Biochemist: The target is a thioredoxin domain-containing protein from Pseudomonadota: MRRRLFAGLVSLCLTTLAGAAQRERKPLLPAPRSLGDELAAALATGQPLLVLVSLEGCPWCKLVRESYLAPLRHGHALPVVQVDMGSRQALQDFAGAWRTHEEMVRAWRVDTAPTLLFFGRGAREVAPRLVGAAADFYGAYLEERLHRARGAVRP

The starting binder is a nanobody, numbered sequentially along its chain: DVQLVESGGGLVQAGGSLRLSCAASGFTFSDYDMYWGRQAPGKGREWVSGIEAEEDTTAYASSVKGRFTISRDNAKNTLYLQMNNLKPEDTALYYCARAVLIIVGRMGFTEYHWGQGTQVTVSS

Structure prediction before any mutation:
């Protein structure tokens, strides 16, 4: 079951208002409060929802987030959120049930960070996930996955 | 020892075709994702195409989609790149690579082992 409408995209407004003077403390990618709402908002714009599974202190996760995902989120409105491996922080899953980040990571069977997941209609993965980082070809593979995922979610 | 040997390059006119081959040895070829990259004079190395160990999963750079086809023959330990409708912009040294995911704890990073390359030159 999918969340259908989400007017207040977590991606933008509150971080810009709160963070004008406090740049060093803003997360580059937001944690989702509701995966269903994030997915519905993404689909309303013809986009998949991307989920970065990240681990605290992971330099390869930092590379993917900072060099690839955050620029695309800010410059091209890419719907991407971050879920933290091992975190007990709460979120609602795609069906609206309360989970922790680590429970979602386990449900997705993600055991390596960073991992990038691509969700479309029905909360199904619509492109093969990207496991691990790579400095040389990550961007090219990301572009290919986005093309595939967008094709699967656009009419 | 891992060895990747590219062949099939050469000089071709724009609009022409070439088929590159990459002969692999020293590892279980069917277990690894394989890639083609290229490097034009004065430029950095560019990803061209990849094929995952499961042969039905392929990916292409936007600049070559519809013109290039990657394939593999696991029985012959050989990776291929069929290049059609070649353009002068495709002129480069073409490399194949084996991708290896290195896991440290719960963190993953892809390392590449590259061949020596085969030259493709497209004249107008």
């Amino acid at each position: 079951m999918r969340r259908r409408l989400f007017a207040g995209l977590v991606s933008l407004c509150l971080t810009t208002l709160a963070g004008a003077a406090q740049r060093e403390r803003k997360p580059l990618l937001p944690a989702p409060r509701s995966l269903g709402d994030e997915l519905a908002a993404a689909l309303a714009t013809g986009q998949p929802l991307l989920v970065l599974v990240s681990l605290e202190g992971c330099p390869w996760c930092k590379l993917v987030r900072e060099s690839y995902l955050a620029p695309l989120r800010h410059g091209h409105a890419l719907p991407v959120v971050q879920v933290d491996m091992g975190s007990r922080q709460a979120l609602q899953d795609f069906a609206g049930a309360w989970r922790t980040h680590e429970e979602m990571v386990r449900a997705w069977r993600v055991d390596t960070a960073p991992t990038l997941l691509f969700f479309g209609r029905g909360a199904r993965e619509v492109a093969p996930r990207l496991v691990g980082a790579a400095a040389d070809f990550y961007g090219a593979y990301l572009e290919e996955r986005l093309h595939r995922a967008r094709g699967a979610v656009r009419p | 020892d891992v060895q990747l040997v590219e062949s099939g390059g050469g000089l071709v006119q724009a609009g022409g075709s070439l088929r590159l081959s990459c002969a692999a040895s020293g590892f279980t070829f069917s277990d690894y994702d394989m890639y083609w990259g290229r490097q034009a004079p004065g430029k950095g190395r560019e990803w061209v195409s990849g094929i995952e160990a499961e042969e039905d999963t392929t990916a292409y750079a936007s600049s070559v989609k519809g013109r290039f086809t990657i394939s593999r023959d696991n029985a012959k330990n050989t990776l291929y790149l069929q290049m059609n409708n070649l353009k002068p912009e495709d002129t480069a040294l073409y490399y194949c690579a084996r991708a290896v995911l290195i896991i440290v704890g719960r963190m993953g990073f892809t390392e590449y082992h590259w061949g020596q390359g085969t030259q493709v030159t497209v004249s107008s």

Structural biologist: Every structure and outcome here is a computed prediction, not a laboratory measurement.

Biochemist: Binder G50 grazes target Y141, F109 rests on target W60, A133 and A134, and Y112 on target A134 and F137. What happens to affinity with G50Y/F109L/Y112D?

Structural biologist: Predicted affinity falls sharply, and no reliable pose emerges. Removing two rings from a nonpolar patch and adding a charge may be responsible, though the new bulk at 50 could also interfere.

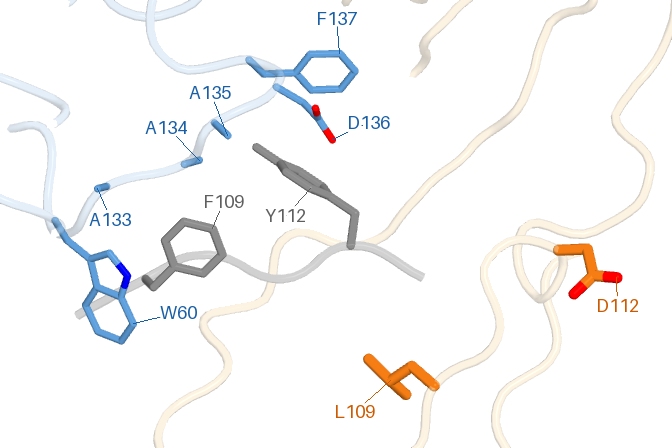
F109L/Y112D overlaid on the earlier pose near target W60, A134 and F137, with old side chains gray, new ones orange and target residues blue. Throughout, dashed lines are the polar contacts of just the one model drawn; a bond that most other predictions lack is treated as absent in the text.

Biochemist: Binder M107 touches target C58 and W60. What would you expect from M107G/F109E/Y112I, which also replaces those same two rings?

Structural biologist: Probably much weaker binding, with no dependable placement. Stripping away methionine and putting a carboxylate beside target W60 plausibly spoils a hydrophobic contact area.

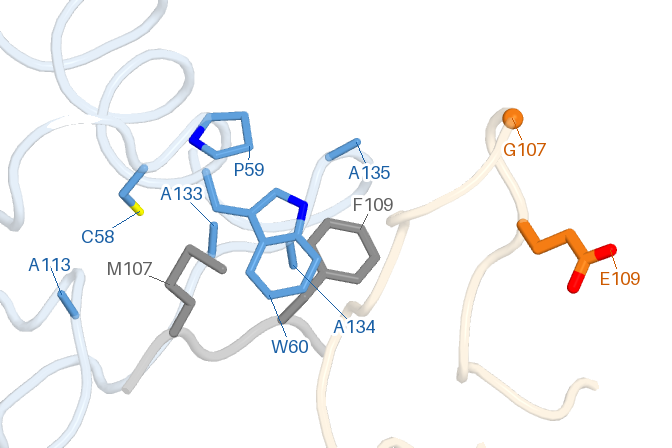
M107G/F109E overlaid on the earlier pose near target C58, W60 and A133.

Biochemist: Binder R106 lies against target L55 and M85, with a backbone hydrogen bond to A113, while binder G108 bonds to the backbones of target A113 and A133. Would R106Y/G108A bind any differently?

Structural biologist: Yes, more weakly in the model. Both bonds to target A113 survive, but Y106 loses target L55, and A108 meets target T112 while losing the A133 bond. The new side chains may fit this backbone pairing poorly.

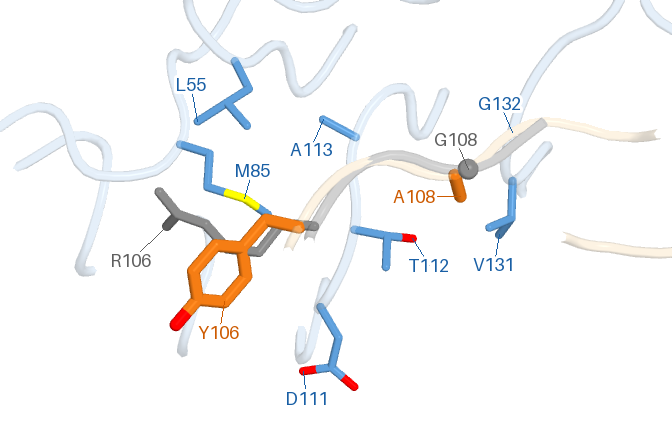
R106Y/G108A beside target L55, M85, T112 and A113.

Biochemist: Binder A59 touches target Y141 and E144, and F109 sits on the target's W60 patch. Is A59V/F109I likely to make the binder stickier?

Structural biologist: Yes, it is predicted to be stickier, and becomes the running best. In a shifted pose, V59 meets target F137, A140 and Y141, I109 keeps target W60 and A133, and binder Y35 gains a hydrogen bond to target Y141. Valine may fill the space against the helix better, but neither mutation is isolated.

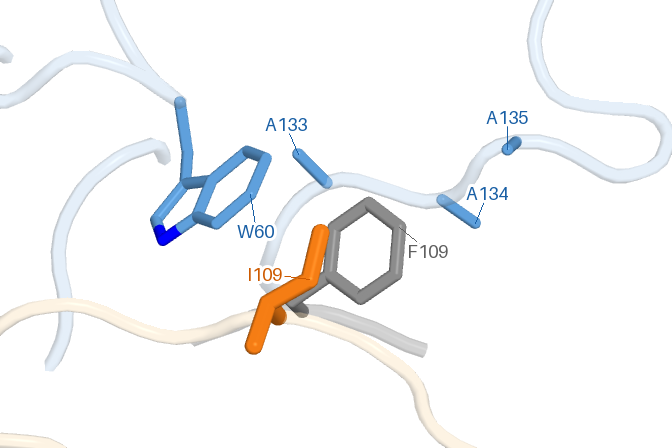
F109I beside target W60, A133 and A134.

Biochemist: Binder E55 now forms a salt bridge with target R148, G108 pairs with target A113 and A133, and I109 contacts target W60 and A133. Does E55Y/G108S/I109G tend to improve or spoil binding?

Structural biologist: It tends to spoil predicted binding. Y55 trades the bridge for contact with target P128, S108 bonds to target T112 but loses A133, and G109 hardly reaches the target. Lost packing and backbone pairing probably outweigh the additions.

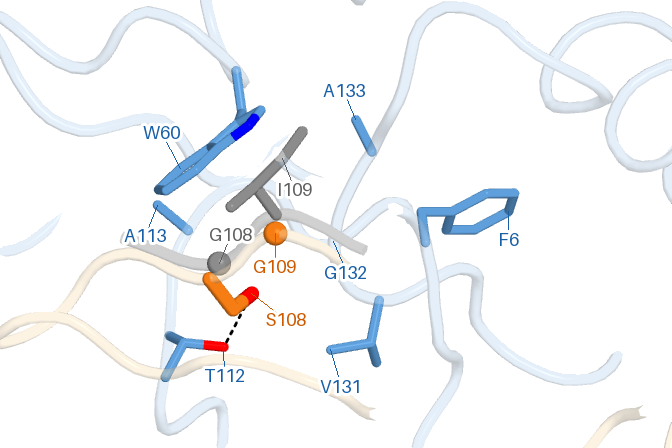
G108S/I109G beside target W60, T112, A113 and A133.

Biochemist: Binder L101 skims target V131 and G132, M107 touches target C58, and I109 leans on target W60. How does affinity respond to L101P/M107G/I109E?

Structural biologist: Computed affinity drops steeply, without a trustworthy pose. Glycine at 107 and glutamate at 109 again remove nonpolar surface, and proline may distort the CDR3 loop.

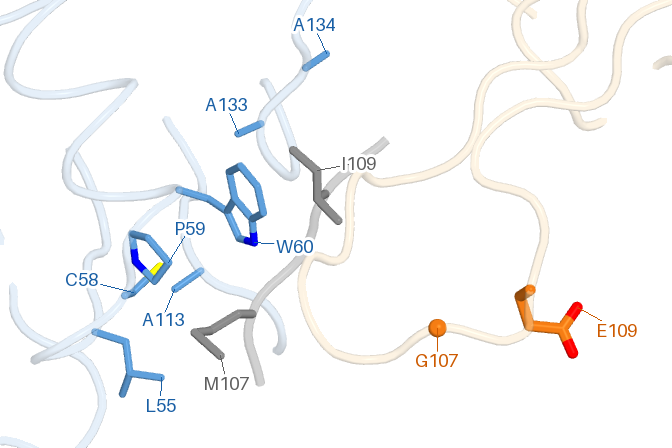
M107G/I109E overlaid on the earlier pose near target C58, W60 and A133.

Biochemist: Binder R106 contacts target M85 and A113, while T110 bonds to target A133 and touches A134. What should L101I/R106T/T110S, which includes the lightly engaged L101, do to binding?

Structural biologist: I expect it to weaken binding greatly. No convincing pose is available to explain why, though a short, branched threonine may substitute poorly for arginine's long chain against target M85.

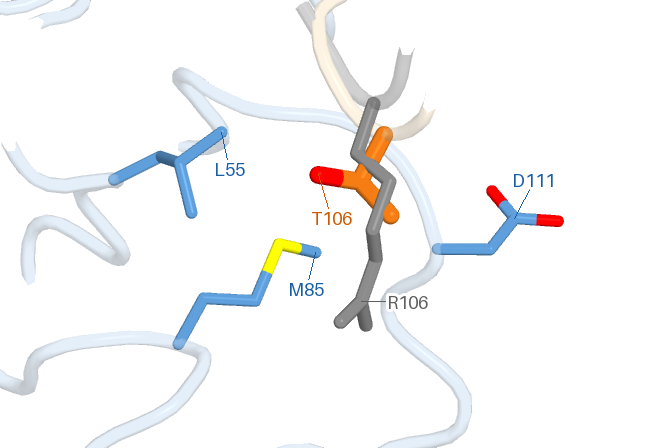
R106T beside target L55, M85 and D111.

Biochemist: Binder E55 pairs with target R148, and Y112 now rests against target D136 and hydrogen-bonds to it. Would E55N/Y112I bind differently from the running best?

Structural biologist: No, essentially no differently as modelled, so it is not kept. The pose shifts, N55 has no stable contact, and I112 meets target F137. Binder W47 gains contacts with target D136 and A140, perhaps offsetting the losses.

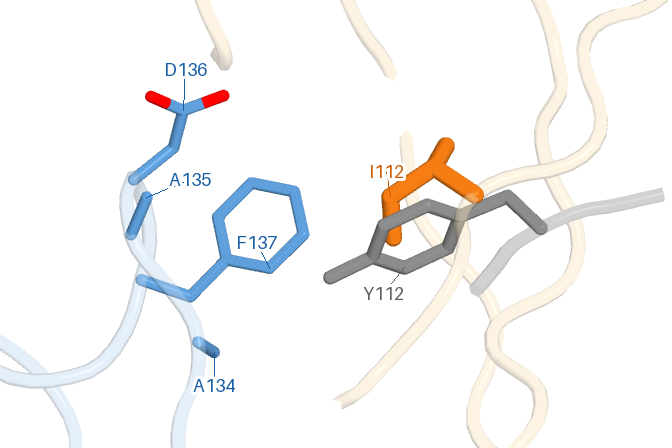
Y112I beside target D136 and F137.

Biochemist: Binder I103 touches target T112, I109 touches target W60 and A133, and binder Y112 engages target D136. Is I103T/I109H/Y112T likely to be stickier?

Structural biologist: Yes, the prediction is stickier, making this the running best. The pose moves: H109 lies on target W60, T103 only brushes target T112, and the binder's own T112 has no lasting contact. Binder W47 gains target A140 and V59 gains target E144, although the hydrogen bonds from binder Y35 to target Y141 and binder G108 to target A133 go. Better seating on the helix may help, but no single mutation can take the credit.

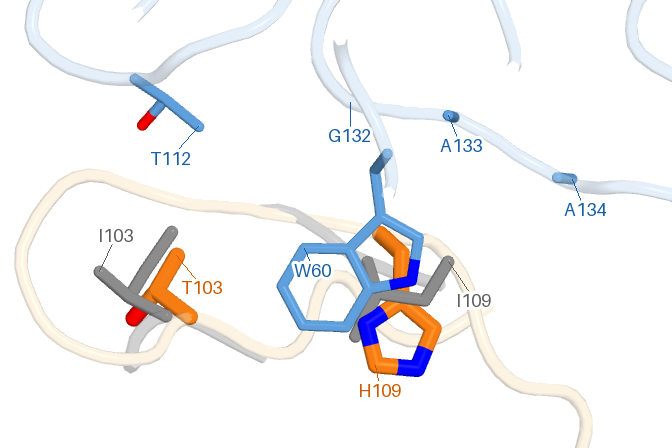
I103T/I109H beside target W60, T112 and A133.

Biochemist: Binder E52 touches target Y141 and forms a salt bridge with R145, while binder M107 meets target C58. Does E52W/M107Y improve or spoil binding?

Structural biologist: It badly spoils predicted binding. W52 spreads over target A140, Y141 and E144, and Y107 reaches target L55 and C58. But the salt bridge disappears, as does binder T57's hydrogen bond to target R148, suggesting that extra packing cannot replace these polar links.

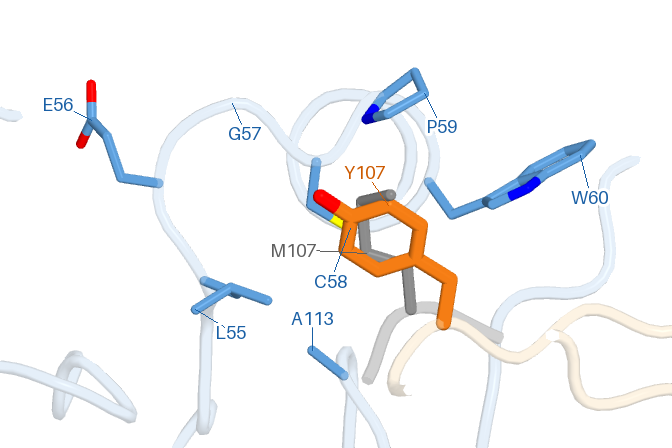
M107Y beside target L55, C58 and W60.

Biochemist: Binder V59 covers target A140, Y141 and E144, H109 meets target W60, and binder T112 is unengaged. What happens to affinity with V59A/H109F/T112Y?

Structural biologist: Predicted affinity falls. These restored starting residues give F109 and Y112 broader contact along target residues 133 to 137, but A59 reaches only target E144. Packing against the helix may matter more than those gains.

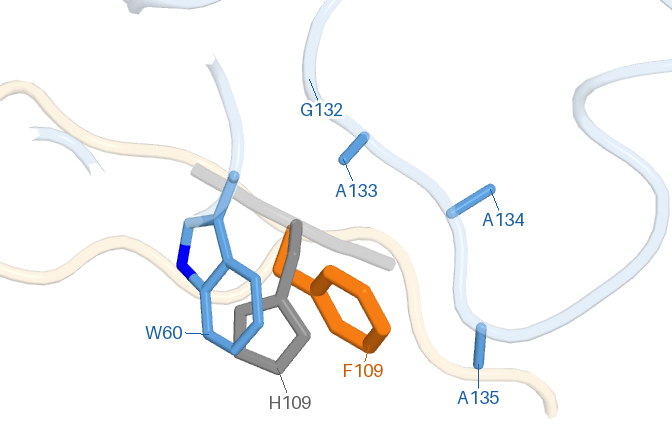
H109F beside target W60, A133, A134 and A135.

Biochemist: Binder T57 touches target E144 and bonds to R148, on the helix that binder V59 also contacts. What would you expect of T57S/V59A?

Structural biologist: Weaker binding is expected. The pose shifts, S57 makes no persistent contact, and A59 retains only target E144. Trimming both side chains probably loosens CDR2's hold on the helix.

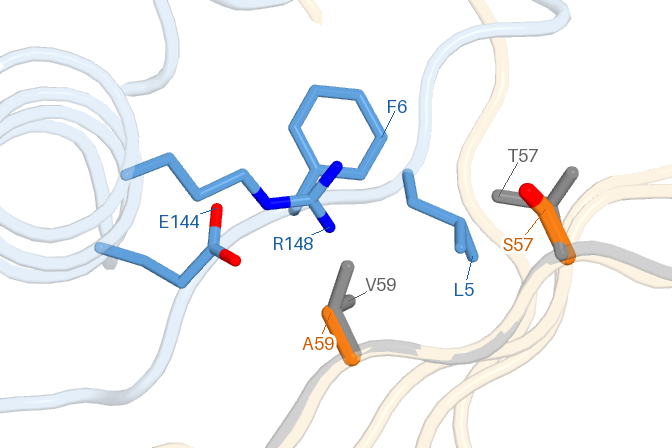
T57S/V59A near target E144 and R148, with the old binder overlaid on the new pose.

Biochemist: With binder V59 on the target helix and H109 on target W60, would V59A/H109G change binding?

Structural biologist: Yes, modelled binding is far weaker. The binder repositions, A59 again keeps only target E144, and G109 just skims target W60 and A133. Binder T57 also loses its bond to target R148. Cutting back two separate contact areas together may leave little to compensate.

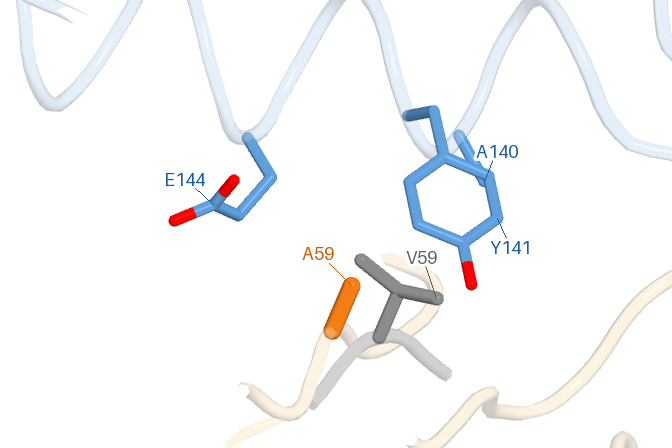
V59A beside target A140, Y141 and E144.

Biochemist: Binder E52 pairs with target R145, V59 sits on the same helix, and R106 lies along target M85. Is E52D/V59L/R106Q likely to be stickier?

Structural biologist: No, it is predicted to be much less sticky. Q106 keeps target M85 and A113, but in a shifted pose D52 loses the bridge and merely grazes target R3, while L59 meets target L5, Y141 and E144. Aspartate keeps the charge yet may lack the reach, though the other mutations could contribute.

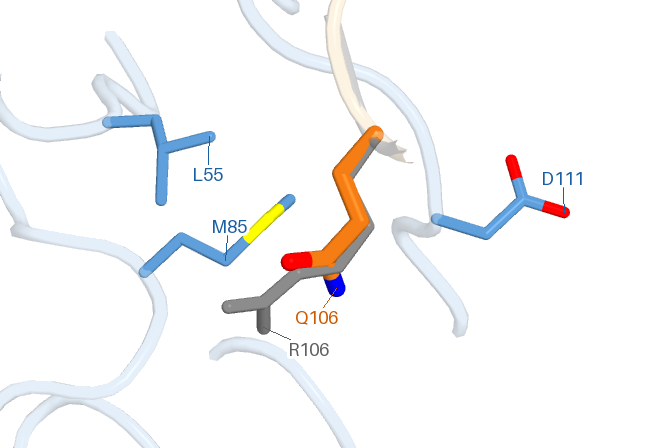
R106Q beside target L55, M85 and D111.

Biochemist: Binder R106 and T110 rest on target M85 and F137, with backbone bonds to target A113 and A133, respectively. Does R106N/T110N tend to help or harm binding?

Structural biologist: It harms computed binding severely. Both backbone bonds persist, and N106 keeps target M85 and adds a bond to the backbone of target D111. N110 leans on target A133 instead of F137. That lost aromatic contact may matter, but the contacts hardly explain so large a drop.

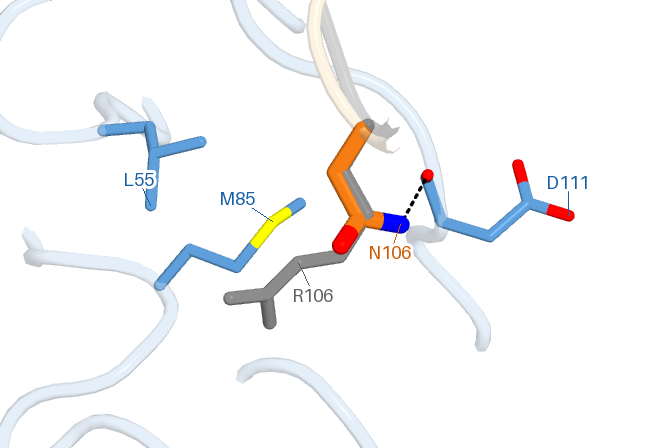
R106N beside target L55, M85 and D111.

Biochemist: Binder H109 touches target W60, and T110 touches target F137. What does H109G/T110F do to affinity?

Structural biologist: Predicted affinity holds steady, and the running best stays. G109 scarcely touches target W60, while F110 keeps its backbone bond and covers target G132, A133 and F137. The added ring may make up for the one removed.

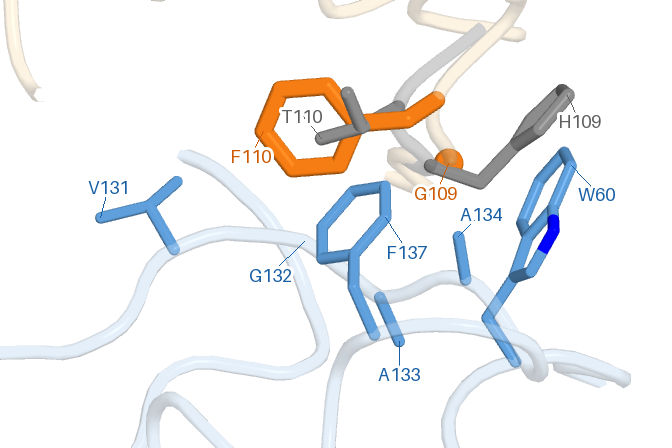
H109G/T110F beside target W60, G132, A133 and F137.

Biochemist: Binder V59 fits against target A140, Y141 and E144, and H109 against target W60. Would V59Y/H109F bind any differently?

Structural biologist: Yes, far more weakly by prediction, with no settled pose. Phenylalanine at 109 is compatible with docking in earlier designs, so I suspect tyrosine is too large at 59.

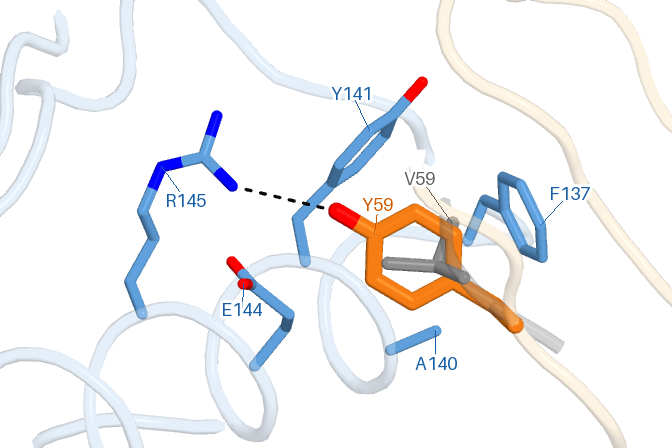
V59Y beside target A140, Y141 and E144.

Biochemist: Binder E52 bridges to target R145, and T103 brushes target T112. Is E52Y/T103Y likely to make the binder stickier?

Structural biologist: No, much less sticky in the model. Y52 rests on target Y141 and E144, and Y103 on target T112, but the salt bridge is gone. Every replacement at 52 shares that loss, which suggests the bridge matters, although none comes alone.

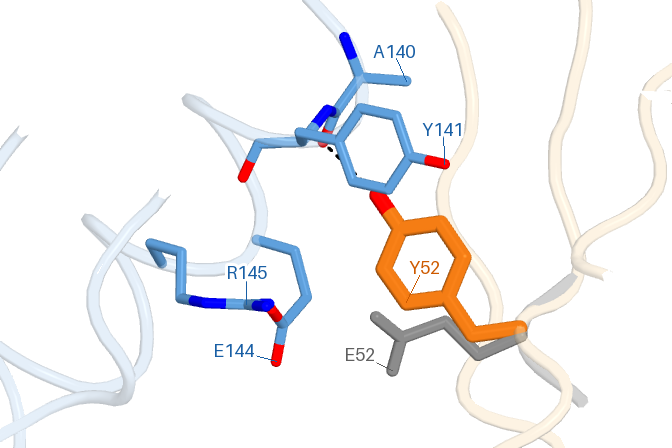
E52Y near target Y141, E144 and R145, with the old binder overlaid on the new pose.

Biochemist: Which design is best overall?

Structural biologist: The one carrying A59V/I103T/F109H/Y112T, which has a confidently modelled interface and is predicted to bind far better than the start: DVQLVESGGGLVQAGGSLRLSCAASGFTFSDYDMYWGRQAPGKGREWVSGIEAEEDTTVYASSVKGRFTISRDNAKNTLYLQMNNLKPEDTALYYCARAVLITVGRMGHTETHWGQGTQVTVSS

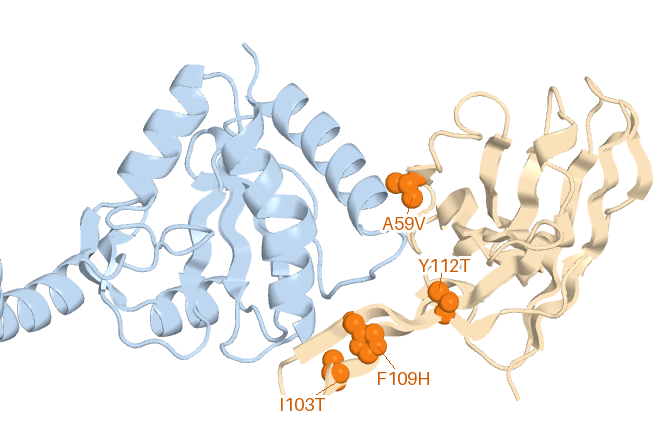
The final complex, with the target pale blue, the binder pale orange and side chains that differ from the start as orange spheres.

Biochemist: What does this target want from a binder?

Structural biologist: The predictions favor a hold on two areas, though the mutations come in groups and individual roles are inferred. Against the target helix, they favor binder glutamate at 52 to reach target R145, threonine at 57 to bond with target R148, and a compact hydrophobic valine at 59. Nearby, the binder's aromatic Y35 and W47 cover target F137.

Along the target's loops, they favor backbone bonds from binder R106 and G108 to target A113, and from binder T110 to target A133. Around these, binder R106 lays a long side chain on target M85, M107 covers target C58, and H109 meets target W60. Small threonines suffice at binder 103 and 112.

In the binder, they argue against replacing E52 or R106, shrinking or enlarging V59, adding a side chain at 108, or combining glycine at 107 with glutamate at 109. Glycine at 109 preserves predicted binding only where phenylalanine at 110 accompanies it.